The target is a secretion system C-terminal sorting domain-containing protein from Flavobacterium psychrotolerans, possibly a single domain of it. Its site is mainly beta strands and adjoining loops, mixing hydrophobic and positively charged side chains.

Target: MGSACKAHTEDLSNNTFIQGHVNFYPNPTFSKINIDLGNQSNFIGSKIKVTNILGQEIYNSMISQQIIEIPLSSIATRGLYFISLINGENKVITTKKIFLN

Starting nanobody: QVQLVESGGGVVQPGRSLRLSCAASGSTSSIDAMGWYRQAPGKQRELVASIDTDDDGTNYADSVKGRFTISRDNSKNTMYLQMNSLKPEDTAVYYCYAVSLYDDGGDYNGYETYWGQGTQVTVSS

Numbering is sequential along each chain, not an antibody scheme. All structures and binding outcomes here are computer predictions, not measurements.

Initially, the binder's third loop, CDR3, covers target Ile53 and Phe82, while Asp52 and Asp54 in CDR2 pair with target Lys97. Each step alters the parent, the best design so far.

## Step 1: N59T + Y97W

N59T + Y97W is expected to help and becomes the parent. In CDR2, Thr59 gives up a hydrogen bond to target Leu100, keeps one to Asn101 and rests against Arg78. In CDR3, the broader Trp97 retains target Ile53 and also reaches Leu80. Extra hydrophobic burial may explain the gain, though neither substitution is tested alone.

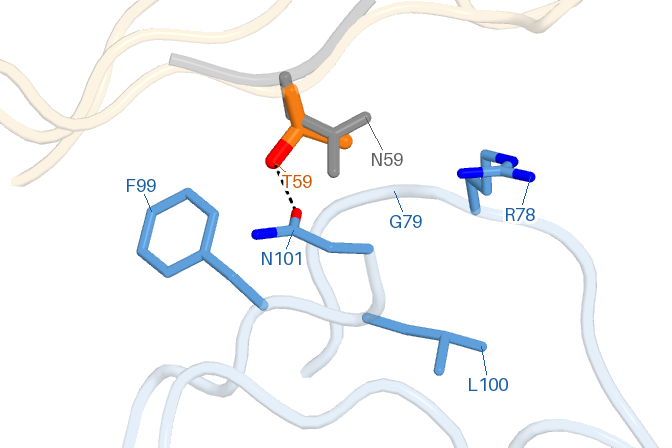
N59T, with the old side chain gray, the new one orange, and target residues including Arg78 and Asn101 blue. Only one of the repeated predictions is pictured each time, with dashes for its possible hydrogen bonds; the text follows the consensus of the predictions, so the two can differ.

## Step 2: T113I

T113I scores below the parent. This CDR3 position trades a hydrogen bond to target Ile53's backbone for nonpolar contact, and binder Tyr111 loses its bond to target Asn52. Isoleucine's extra bulk may disturb the local fit.

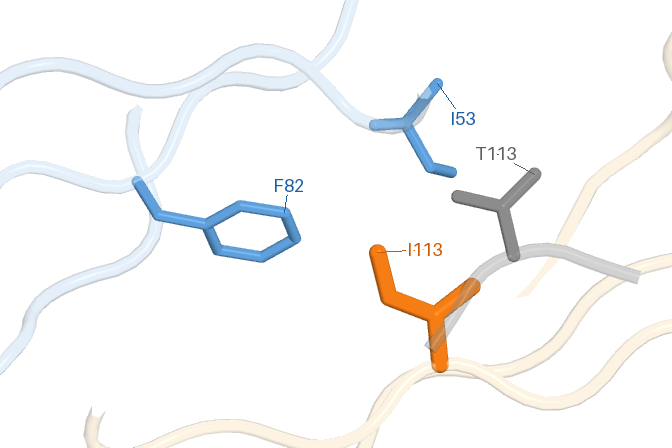
T113I beside target Ile53 and Phe82.

## Step 3: T59Y + G110K

The predicted effect of T59Y + G110K is strongly negative. Binder Thr59 sits against target Arg78, and CDR3's Gly110 only grazes target Thr95. Both replacements are much larger, but the variant cannot be placed reliably, so its contacts offer no explanation.

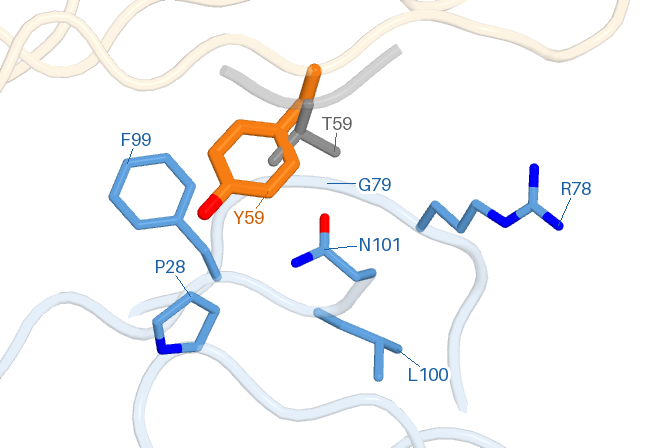
T59Y with target Arg78, Phe99 and Asn101.

## Step 4: D107N + Y111N

D107N + Y111N, both in CDR3, is expected to hurt considerably. Position 107 loses only faint contacts. Asn111 still meets target Phe82 but lacks tyrosine's hydrogen bonds to Thr51 and Asn52. Removing the large aromatic ring seems the likelier cause.

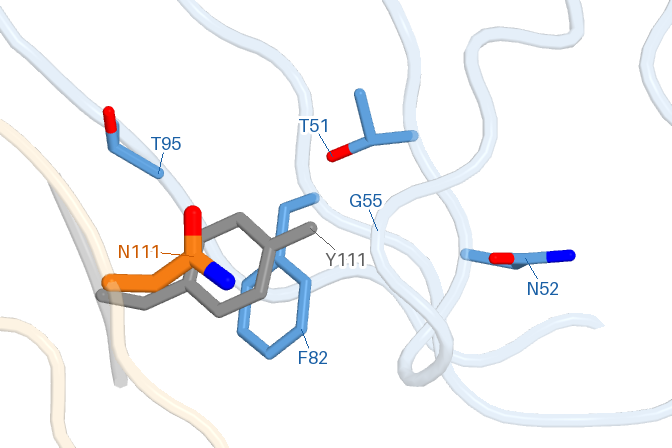
Y111N near target Thr51, Asn52 and Phe82.

## Step 5: G105F + G106V

G105F + G106V scores about level with the parent, which stays. In CDR3, Phe105 merely brushes target Val92, as glycine does, and Val106 loses a backbone hydrogen bond to it. Neither hydrophobic side chain appears to find a surface to cover.

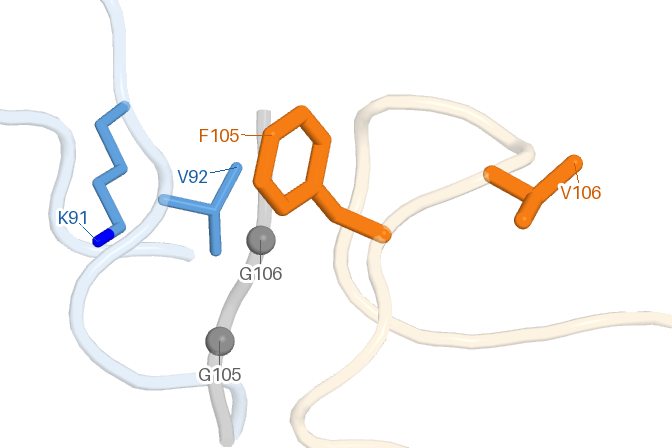
G105F + G106V near target Lys91 and Val92, with the old binder overlaid on the new pose.

## Step 6: D54S + T59Q

With D54S + T59Q in CDR2, the design scores far below the parent. Neutral Ser54 cannot keep the salt bridge to target Lys97. Gln59 reaches target Phe99 and bonds to Leu100 and Asn101, but leaves Arg78. Either loss could outweigh the new contacts.

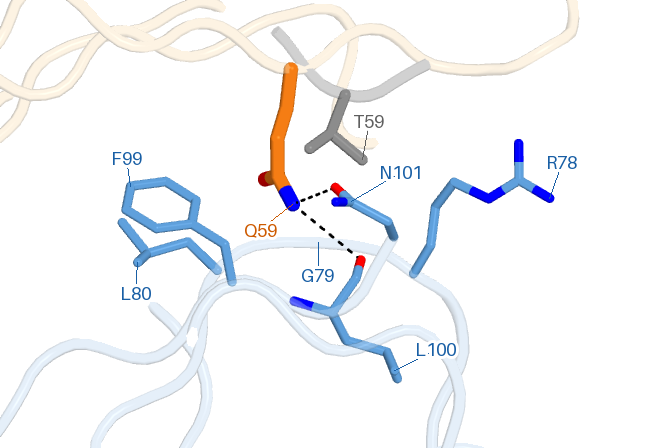
T59Q among target Arg78, Phe99, Leu100 and Asn101.

## Step 7: D54E + T59R

D54E + T59R has a strongly negative predicted effect. Glu54 keeps the charge yet loses target Lys97, suggesting that side-chain length matters too. Arg59 contacts target Phe99 and Asn101 but no longer Arg78, whose like charge may repel it.

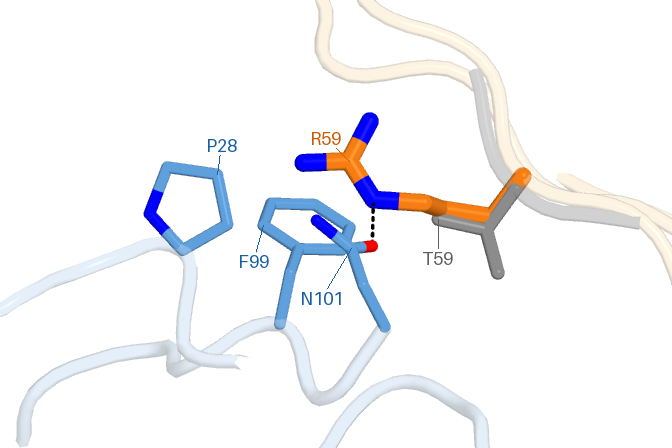
T59R near target Phe99 and Asn101, with the old binder overlaid on the new pose.

## Step 8: D32E + N109L

D32E + N109L is predicted to be roughly neutral and is not kept. In CDR1, Glu32 adds a salt bridge to target Lys97. In CDR3, Leu109 lies against target Val92 but gives up hydrogen bonds to Lys49 and Ser84. Gains and losses may cancel.

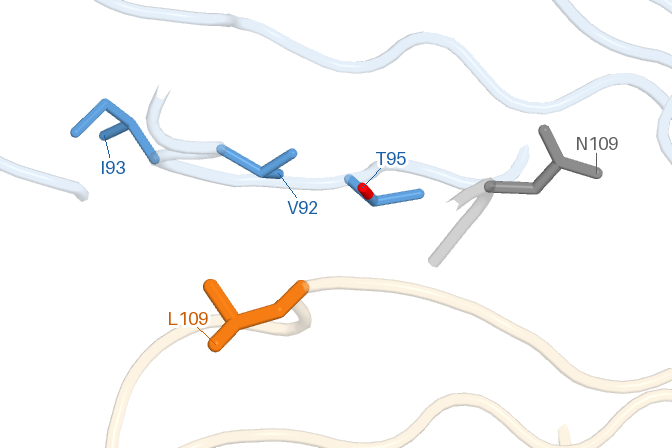
N109L near target Val92 and Thr95, with the old binder overlaid on the new pose.

## Step 9: Y111W

Y111W scores about the same as the parent and is set aside. Tryptophan keeps target Phe82 and exchanges hydrogen bonds to Thr51 and Asn52 for packing against Thr51 and Thr95. A wider ring apparently compensates for the missing hydroxyl.

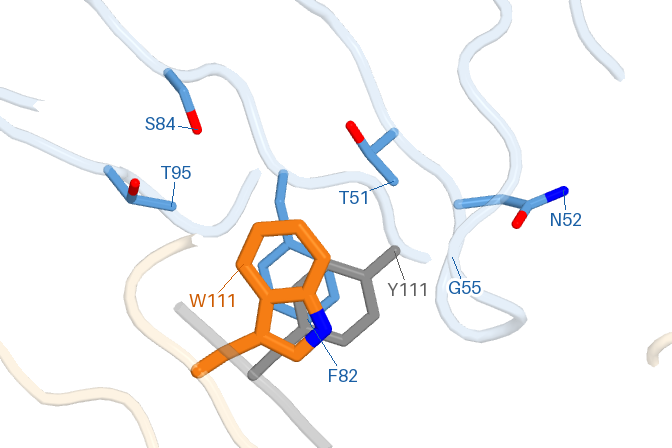
Y111W with target Thr51, Phe82 and Thr95.

## Step 10: Y111W + T113V

Y111W + T113V scores above the parent and replaces it. Trp111 sits as in step 9, while Val113 swaps threonine's hydrogen bond for nonpolar contact with target Ile53. Binder Val99 also reaches that isoleucine, and binder Asp103 gains a bond to target Gln19.

Since Y111W alone is neutral, valine makes the difference, at least alongside tryptophan. Unlike isoleucine, it matches threonine's size, which may let it pack without crowding.

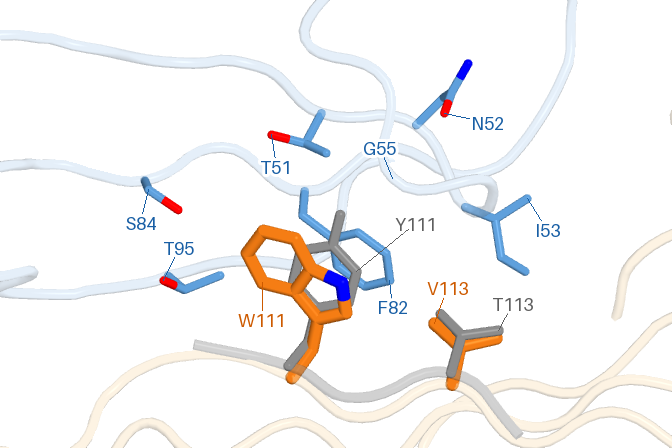
Y111W + T113V with target Thr51, Ile53, Phe82 and Thr95.

## Step 11: D103Y + N109E

D103Y + N109E is expected to hurt. In the parent's CDR3, Asp103 hydrogen-bonds to target Gln19, Thr94 and Thr95 and pairs with Lys96; uncharged tyrosine keeps none of this. Glu109 touches target Thr94 but loses asparagine's bonds to the Val92 and Ile93 backbone. The binder also shifts, plausibly because this polar network unravels.

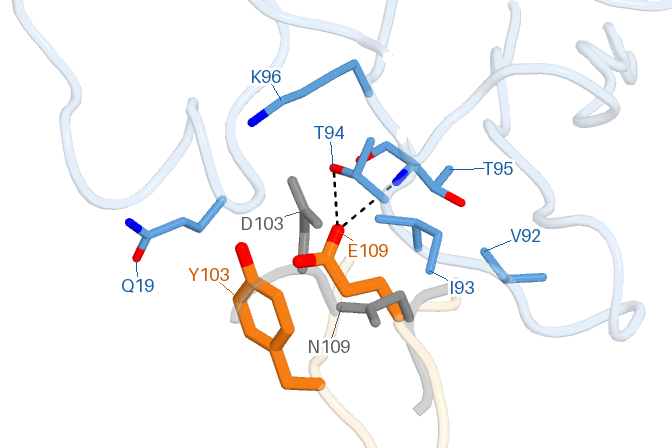
D103Y + N109E with target Gln19 and Val92 through Lys96.

## Step 12: S50L + G110H

For S50L + G110H, the predicted effect is negative. In CDR2, serine scarcely reaches target Phe99, whereas Leu50 contacts Gly79, Leu80 and Phe99. However, His110 finds no stable partner, binder Asn109 loses some packing, and binder Asp103 releases target Gln19. The CDR3 losses may outweigh leucine's contacts.

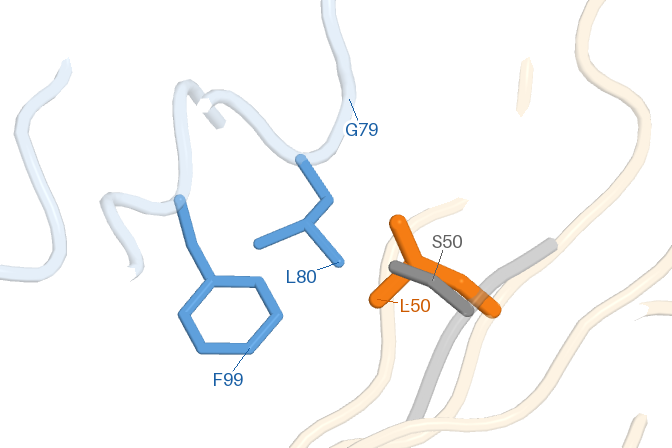
S50L beside target Gly79, Leu80 and Phe99.

## Step 13: D103E + V113P

D103E + V113P scores below the parent. Glu103 loses aspartate's whole network despite having the same charge, perhaps because it is too long. Pro113, which constrains the backbone, only skims target Ile53. Either could be responsible.

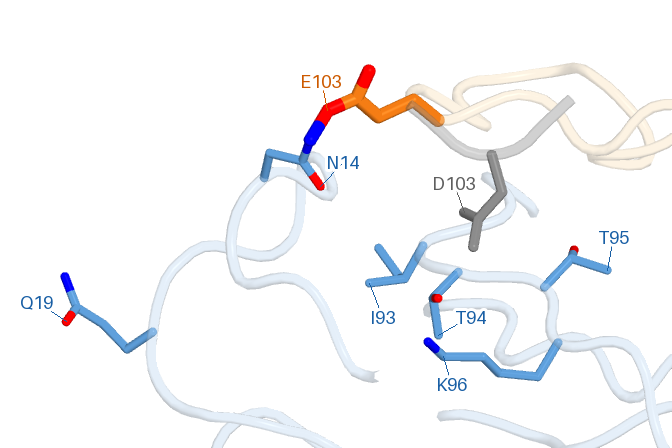
D103E near target Gln19, Thr94 and Lys96.

## Step 14: S50N

S50N has a positive predicted effect and is carried forward. Asn50 settles against target Phe99, which serine hardly touches. Its slightly longer side chain probably fills a gap; even a polar residue can contribute through packing.

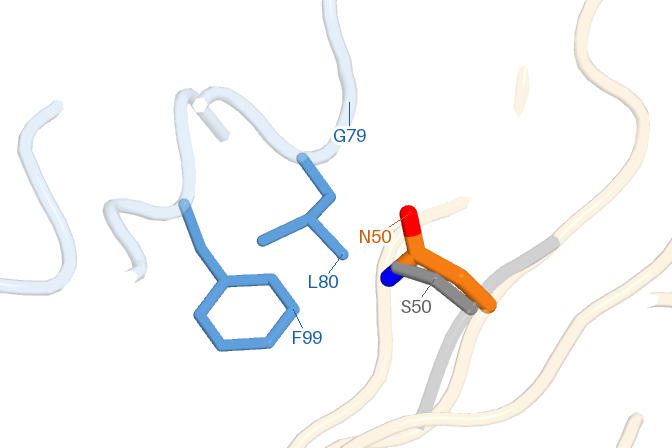
S50N beside target Gly79, Leu80 and Phe99.

## Step 15: D107E

D107E is expected to make little difference, so the parent stands. Binder Asp107 now forms a salt bridge with target Lys91, and glutamate loses it. This pair seems dispensable, as solvent-exposed salt bridges often are.

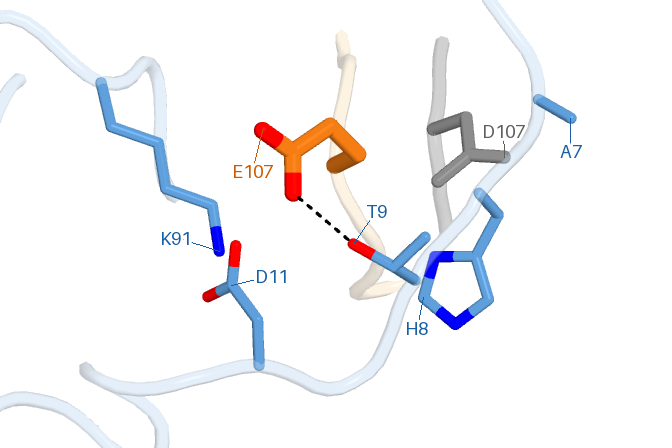
D107E with target His8, Asp11 and Lys91.

## Step 16: D52V + N109D

D52V + N109D scores far below the parent. Val52 removes a charge that pairs with target Lys97, and Asp109 replaces an amide that can donate hydrogen bonds to the backbone of target Val92 and Ile93. Both could be costly, but no trustworthy pose is available to show why.

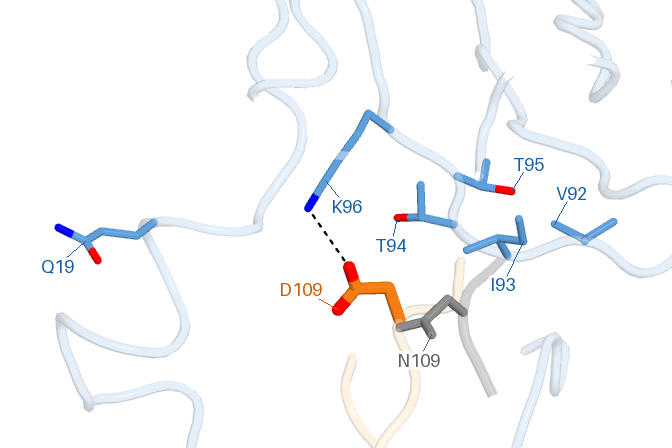
N109D with target Val92, Ile93 and Thr94.

## Step 17: D54V + L101Y

D54V + L101Y is expected to hurt badly. Val54 forfeits the salt bridge to target Lys97. In CDR3, Tyr101 loses leucine's packing along target Thr95, Lys96 and Lys97, and the binder shifts. Losing two holds on the same lysine may dislodge it.

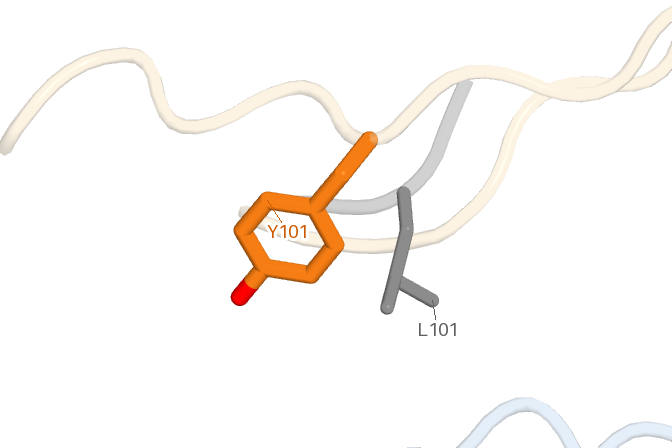
L101Y with the old binder overlaid on the new pose and no target residue close enough to draw.

## The resulting design

The best design comes from step 14. It carries S50N + N59T + Y97W + Y111W + T113V and scores far above the start in predicted binding.

Final nanobody: QVQLVESGGGVVQPGRSLRLSCAASGSTSSIDAMGWYRQAPGKQRELVANIDTDDDGTTYADSVKGRFTISRDNSKNTMYLQMNSLKPEDTAVYYCWAVSLYDDGGDYNGWEVYWGQGTQVTVSS

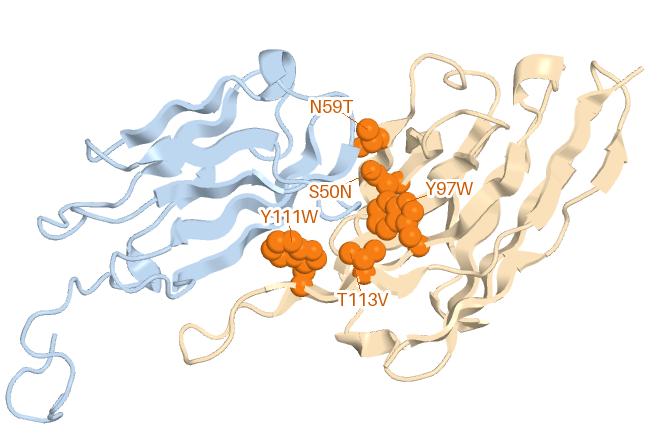
The final complex, target pale blue and binder pale orange, with substituted side chains as orange spheres.

The predictions favor a hydrophobic center over target Ile53, Leu80 and Phe82, supplied by binder Trp97, Val99, a large aromatic at 111 and a compact valine at 113. Modest side chains suit CDR2, with Asn50 against target Phe99 and Thr59 against target Arg78.

Around that center, they favor short polar residues: binder Asp52 and Asp54 for target Lys97, Asp103 for target Gln19 and Lys96, and Asn109 along the target backbone, with binder Leu101 packing nearby. Variants that replace these aspartates, even with glutamate, put a long or bulky residue at 59, or shrink 111 all score lower. Those changes look best avoided, although each is tested only alongside another substitution.